The target was a DUF3305 domain-containing protein from Betaproteobacteria.

Target sequence: MPATRISVSVEFERLAVASRWVDARWQPSRVSYVDRDPADADESAAERIDAAGALERWRFPGQTIEMHPSEAEGYYLNLNSPDPRSFVMWRRRDDPDAEPAVYPVVVTLSYNQAARMMDGGEQVDSVPLDPDLRAMLEPYVAVHYKPEPRRKHKRNDPFADGAFVRDRHGDGKARG

Starting minibinder sequence: MDRLLEEFRRRLEDLRLDYSPDDPREQLRRFLQLFFSFKREMGGDPEERRELHRLFRQFWRRHFGRFFYDRFAR

Here is the predicted structure of the unmutated complex.
Amino acid sequence: MPATRISVSVEFERLAVASRWVDARWQPSRVSYVDRDPADADESAAERIDAAGALERWRFPGQTIEMHPSEAEGYYLNLNSPDPRSFVMWRRRDDPDAEPAVYPVVVTLSYNQAARMMDGGEQVDSVPLDPDLRAMLEPYVAVHYKPEPRRKHKRNDPFADGAFVRDRHGDGKARG
Amino acid sequence: MDRLLEEFRRRLEDLRLDYSPDDPREQLRRFLQLFFSFKREMGGDPEERRELHRLFRQFWRRHFGRFFYDRFAR
Repeated sequence: MPATRISVSVEFERLAVASRWVDARWQPSRVSYVDRDPADADESAAERIDAAGALERWRFPGQTIEMHPSEAEGYYLNLNSPDPRSFVMWRRRDDPDAEPAVYPVVVTLSYNQAARMMDGGEQVDSVPLDPDLRAMLEPYVAVHYKPEPRRKHKRNDPFADGAFVRDRHGDGKARG
Repeated sequence: MDRLLEEFRRRLEDLRLDYSPDDPREQLRRFLQLFFSFKREMGGDPEERRELHRLFRQFWRRHFGRFFYDRFAR
């Protein structure tokens, strides 16, 4: 059976900048599979693993991807892209003296979940999909993704209102 | 930089004009890949990052949001 929880580490880069707006730019840079039972908590603190000039790398070792069958379409879109990704939702700490100043909140392999989180106002960035994570994602999609036949339509502009789906909400008990 | 945001808008228009009605999910994937590529290239200016996210949400809600909300509202 495909795994439902996957242990990972998340890396961030911090680039110090000469800017009147901010002192540093933070972004996720890597998500790596960790061969550890997800039930074995890793509460290790974030650690700076590299520093060169204006650039630092920070690792958060105790992260988990939770796989959900309801996200199977988002996983499928990811696998079918020419450049599959891992998506990291992250936040800045409230404490201005915090080191590191950021932390990961959710790691997902689903395009759909990433898009919903961004629509909700969260910061989400993508990094390349680790080969080991890809190897775990493939059988998960094979089990849980159930493709539906493509609907036929004659619309010429997909960005017109209602091009992809019915845009009428609450149209009686009609299908959504 | 305003120039990066203008280039993003230009690339969004190219994406809209290159639409294939036979594969609406591919269009979504292209949009998200485009957005993440520009977000990675953005500098540290918080106002530019907020504007990029605003453009994302505007475009998403206009063109894709109903598609996903309808599928999940069963």

All structures and effects on binding were computed, not measured, and each outcome reflects how a predicted interface was rated.

## Step 1: R25G

Binder R25, in helix 2, packed against target E73 and formed a salt bridge with it. Replacing it with glycine improved predicted binding, and R25G became the current lead. G25 only grazed target L77, but the binder shifted and its L32 gained contact with target M118. Removing the long side chain may have allowed a better hydrophobic fit, outweighing the lost salt bridge.

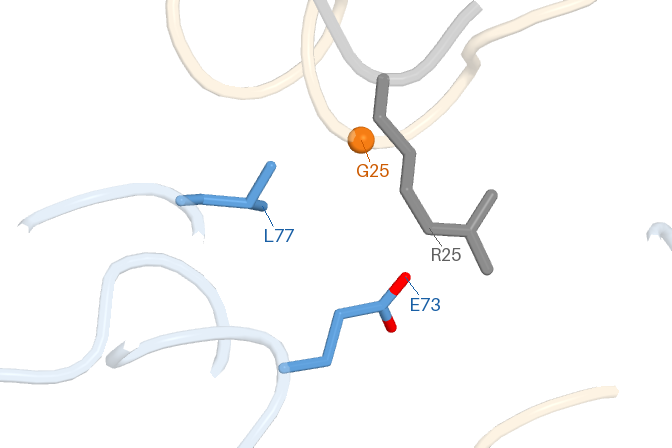
R25G near target E73 and L77, with the old side chain in gray, the new one in orange and target residues in blue. These views use one predicted model apiece and draw its polar contacts as dashes; the text follows the consensus of the predictions, so the two can differ.

## Step 2: F64L

In binder helix 3, F64 rested against target F159. With leucine there, predicted binding was essentially unchanged, and the current lead was retained. L64 found no lasting partner, while binder F72 picked up target N112. The aromatic pairing was apparently dispensable, or its loss was offset.

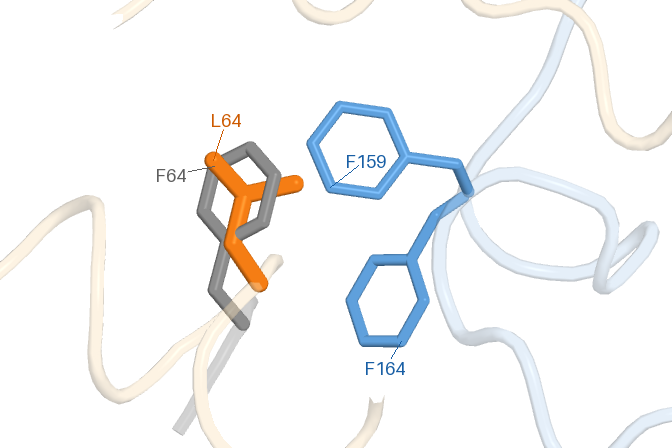
F64L with target F159 and F164.

## Step 3: L32A

Binder L32, in helix 2, lay against target Y111, A115 and M118. The modelled interaction became far weaker with alanine, and the substitution was discarded. The binder could no longer be placed reliably on the target. A methyl group was probably too small to fill this hydrophobic patch.

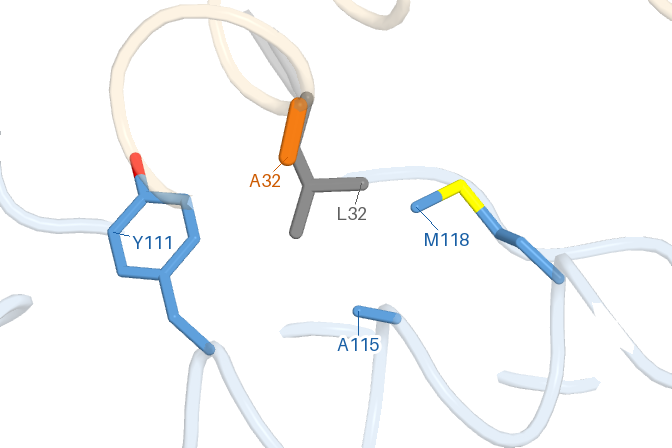
L32A with target Y111, A115 and M118.

## Step 4: E13L

E13, in binder helix 1, had no persistent contact with the target. E13L came out about level with the current lead in the prediction and was not kept. Leucine also stayed unengaged, so its hydrophobicity presumably had little to act on. As the pose moved, binder F72 met target N112 and binder D45 left target W21.

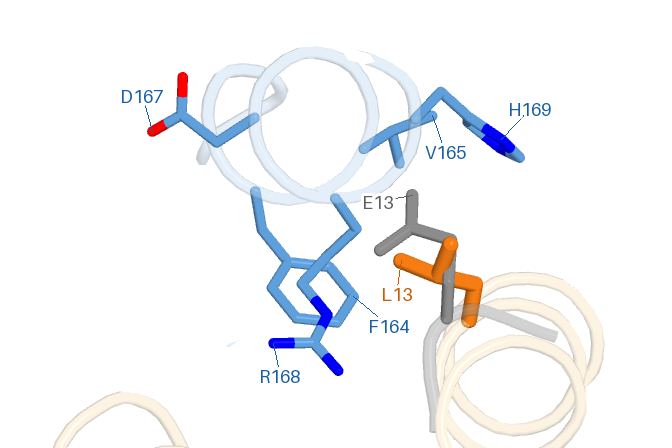
E13L with target F164, V165, D167, R168 and H169.

## Step 5: R71E

Binder loop residue R71 lacked a stable partner on the target. Reversing its charge was computed to be unfavorable, and arginine was retained. E71 made no steady contact either, but the binder moved and its K39 stopped packing on target D125. The effect seemed indirect, as local contacts did not explain it.

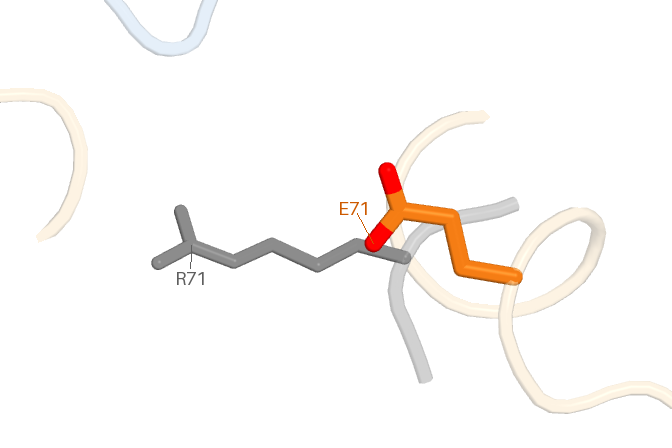
R71E, with the old binder overlaid on the new pose and no target residue near enough to draw.

## Step 6: P21E

P21, in the loop before binder helix 2, did not consistently touch the target. Glutamate here reduced predicted binding and was rejected. E21 gained no partner, and the altered pose brought binder D23 close to target E73. Losing the rigid proline may have let the loop drift toward this repulsive pairing.

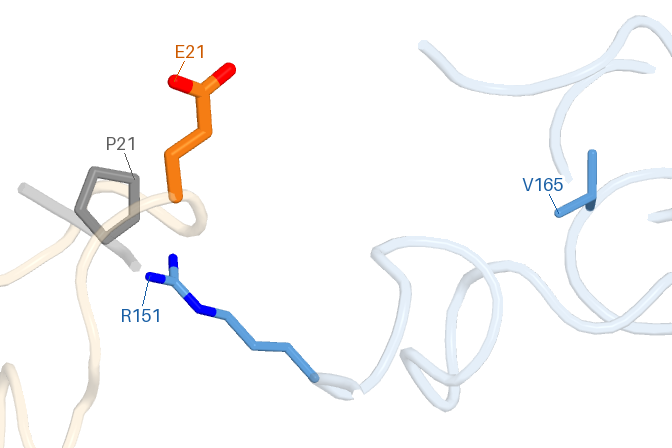
P21E with target R151 and V165.

## Step 7: Q33D

Binder Q33, in helix 2, was hydrogen-bonded to target Y111. The modelled interaction grew stronger with aspartate, and Q33D joined R25G in the current lead. D33 kept the hydrogen bond and also packed against Y111, although the shift cost binder R57 its contacts with target D119. A short carboxylate, a good acceptor for a tyrosine hydroxyl, plausibly allowed a closer fit.

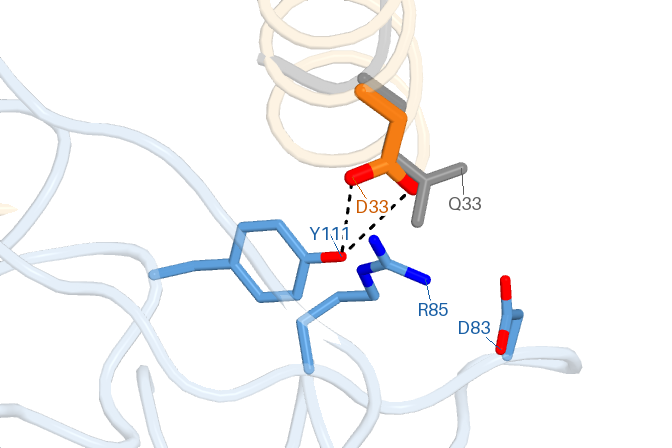
Q33D with target D83, R85 and Y111.

## Step 8: G44E

G44, in the loop between binder helices 2 and 3, only brushed target W21 and V22. G44E came out ahead in the prediction and was added to the current lead. The glutamate packed on target V22 and R25 and formed a salt bridge with that arginine, likely anchoring the loop.

In the shifted pose, binder K39 made a backbone hydrogen bond to target R25, and binder R57 and R61 gained contacts with target D119. Binder W60 lost a hydrogen bond to D119, and binder L32 its packing on target M118.

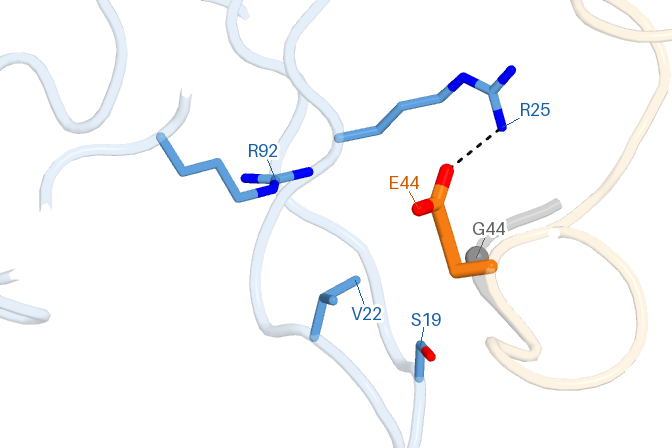
G44E with target S19, V22, R25 and R92.

## Step 9: R16Q

Binder R16, in helix 1, touched target F164 and sat near the like charge of target R166. Glutamine made little difference to predicted binding and was not adopted. Q16 packed on target F159 instead, and binder Y69 reached target R116. Any relief from repulsion was apparently small or offset by the rearrangement.

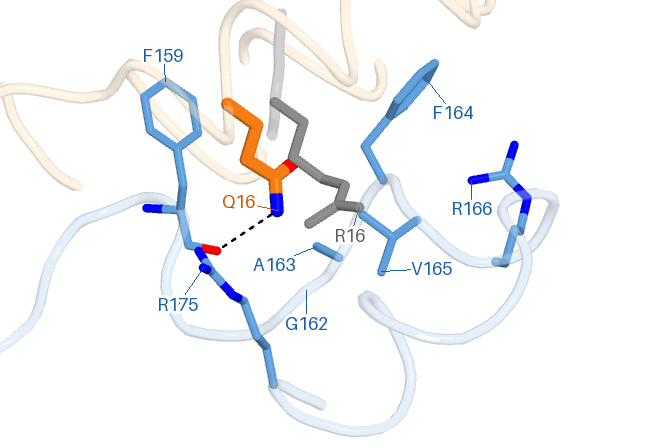
R16Q with target F159, G162, A163, F164, V165, R166 and R175.

## Step 10: P46N

At the start of binder helix 3, P46 packed against target W21. P46N fell behind the current lead in the prediction and was dropped. N46 held no steady contact, and the binder moved: its D45 left W21, its K39 lost the backbone hydrogen bond to target R25, and its E44 lost the salt bridge. Proline probably both offered a nonpolar surface to the tryptophan and held the neighboring loop in place.

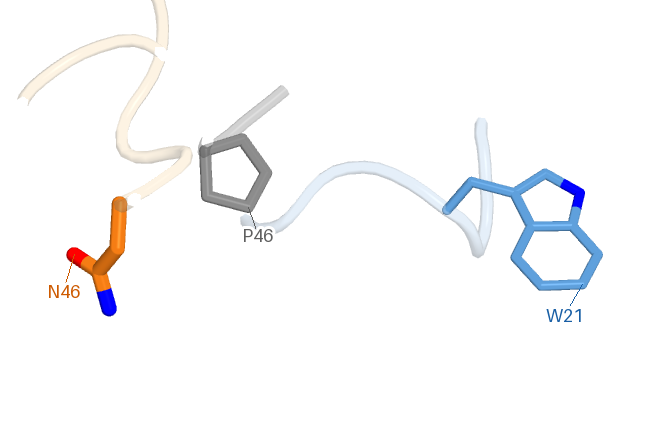
P46N with target W21.

## Step 11: F72W

F72, in the binder's C-terminal loop, made only glancing contact with target E73. Tryptophan was computed to be roughly neutral, so the current lead stood. The pose shifted, but W72 merely skimmed target E73 and N112, suggesting that the larger ring had no pocket to fill.

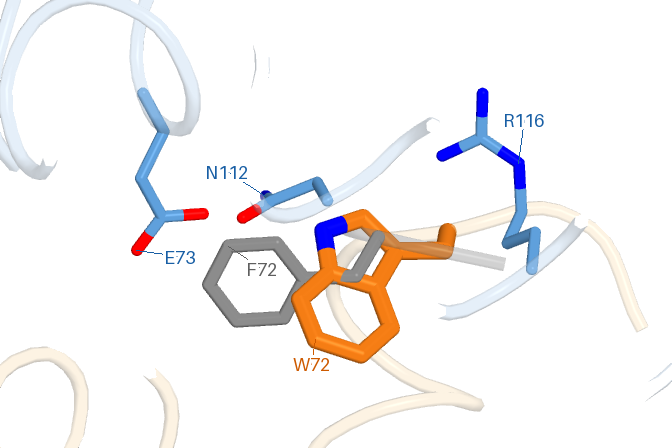
F72W with target E73, N112 and R116, the old binder overlaid on the new pose.

## Step 12: Y19E

Binder Y19, in the loop after helix 1, lay against target P158 and F159. Predicted binding stayed about the same with glutamate, which was not carried forward. E19 had no regular partner, and the pose moved, removing binder K39's backbone hydrogen bond to target R25 and binder R61's packing on target D119. As in step 2, contact with F159 appeared to matter little.

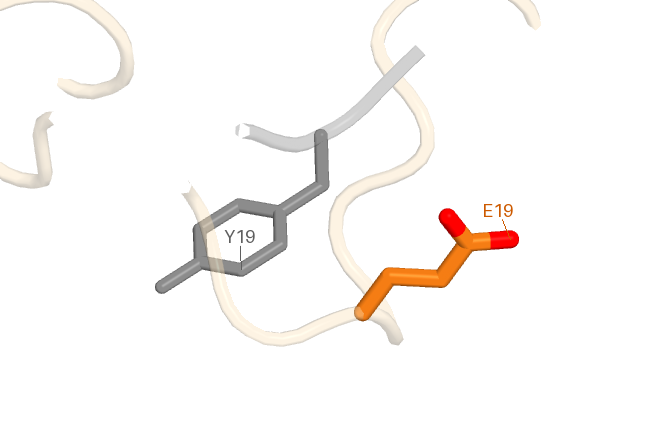
Y19E, with the old binder superimposed on the new pose and no target residue within drawing range.

## Step 13: F72V

Binder F72, still only grazing target E73, was next changed to valine. The modelled interaction hardly changed, and phenylalanine stayed. V72 made no sustained contact, and a shift removed binder R61's packing on target D119. Side-chain size seemed unimportant at this peripheral position.

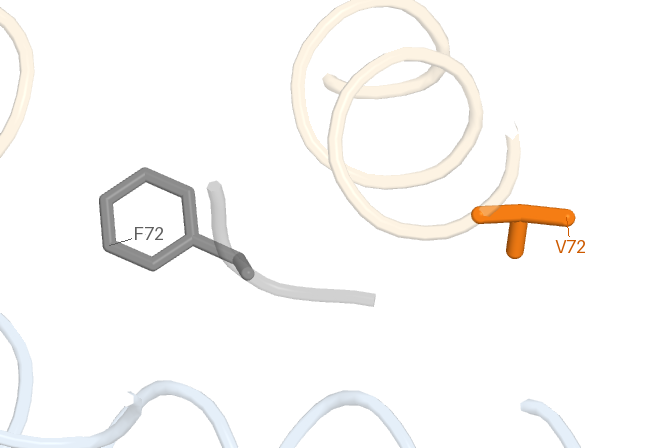
F72V, with the old binder overlaid on the new pose and no target residue close enough to show.

## Step 14: W60Y

W60, in binder helix 3, packed on target A115 and D119. Predicted binding improved with tyrosine, and W60Y entered the current lead. Y60 had the same partners, while the pose shifted and binder Y19 left target F159. The smaller ring may have fitted the target helix better, though the contacts alone did not account for the gain.

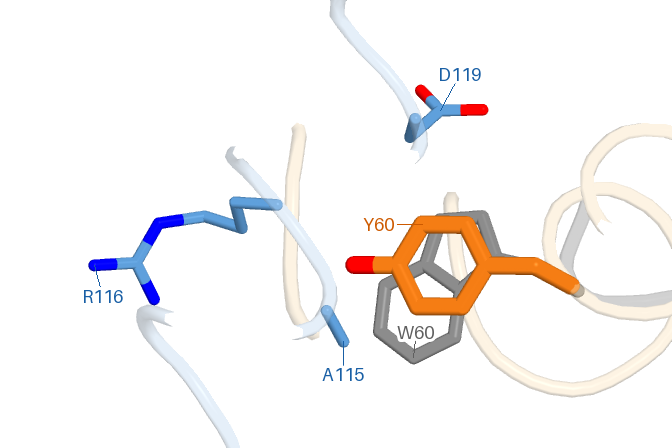
W60Y with target A115, R116 and D119.

## Step 15: L32I

In the current lead, binder L32 contacted target Y111, A114, A115 and M118. Its isomer isoleucine left predicted binding about unchanged and was not taken up. I32 kept these partners except A114, and binder F68 left target N112 as the pose adjusted. Together with L32A, this suggested that hydrophobic bulk mattered more than exact branching.

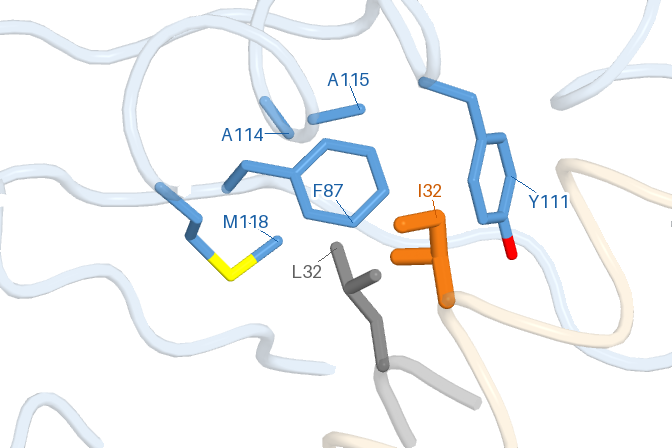
L32I with target F87, Y111, A114, A115 and M118.

## Step 16: F72Y

By this point, binder F72 had no steady contact with the target. Tyrosine came out roughly even in the prediction, leaving the current lead in place. The pose shifted and binder F68 lost target N112. The added hydroxyl found no lasting partner, consistent with the tolerance for tryptophan and valine here.

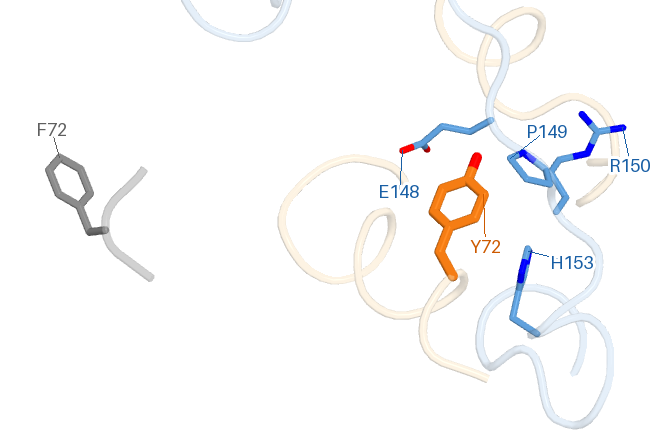
F72Y with target E148, P149, R150 and H153, the old binder laid over the new pose.

## Step 17: D22E

Binder loop residue D22 had initially made a backbone hydrogen bond to target R150 but now lacked a stable contact. D22E was computed to have little effect and was set aside. Despite a shift in pose, E22 remained unpaired, so the extra reach apparently offered nothing.

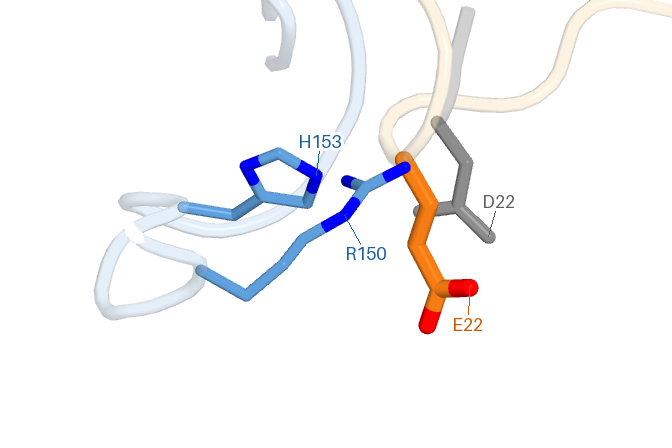
D22E with target R150 and H153.

## Step 18: D18E

D18, in binder helix 1, had no consistent target partner. With glutamate the modelled interaction was much the same, and aspartate was kept. E18 was also unengaged, while the binder moved and its F68 left target N112. Preserving the charge away from the interface probably changed little.

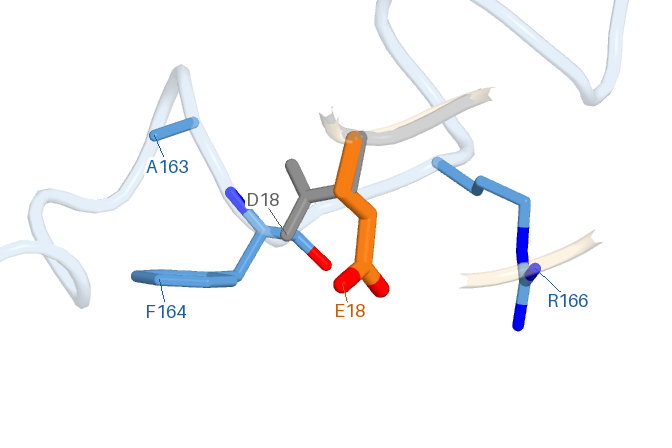
D18E with target A163, F164 and R166, the old binder superimposed on the new pose.

## The resulting design

The best design carried R25G, Q33D, G44E and W60Y. Its predicted binding was far better than that of the starting design, and its interface was modelled with confidence.

Final sequence: MDRLLEEFRRRLEDLRLDYSPDDPGEQLRRFLDLFFSFKREMGEDPEERRELHRLFRQFYRRHFGRFFYDRFAR

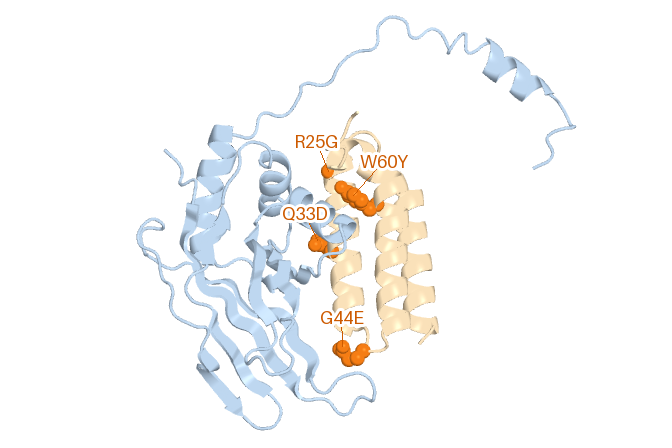
The whole final complex, with the target in pale blue, the binder in pale orange and side chains differing from the start as orange spheres.

## What the predictions favored

The predictions favored a hydrophobic core against target Y111, A114, A115 and M118, with leucine or isoleucine at binder position 32. Binder F35 and F56 also covered M118, and binder F36 extended the packing to target F87 and V124 through S126, although these phenylalanines were never varied. Tyrosine was preferred to tryptophan at binder position 60, against target A115 and D119.

Around this core, the predictions favored aspartate at binder position 33 for target Y111, glutamate at 44 for target R25, and proline at 46 for target W21. Basic side chains met the acidic target residues, with binder K39 pairing with D125 and binder R57 and R61 with D119, though their contributions were not tested. At binder position 25, glycine was preferred to arginine despite the forfeited salt bridge.

The main thing to avoid was shrinking binder position 32 to alanine. P46N, P21E and R71E also reduced predicted binding, the latter two without steady target contacts of their own. The substitutions tried at binder positions 13, 16, 18, 19, 22, 64 and 72 made little difference, so the predictions favored concentrating on the hydrophobic patch and its polar rim.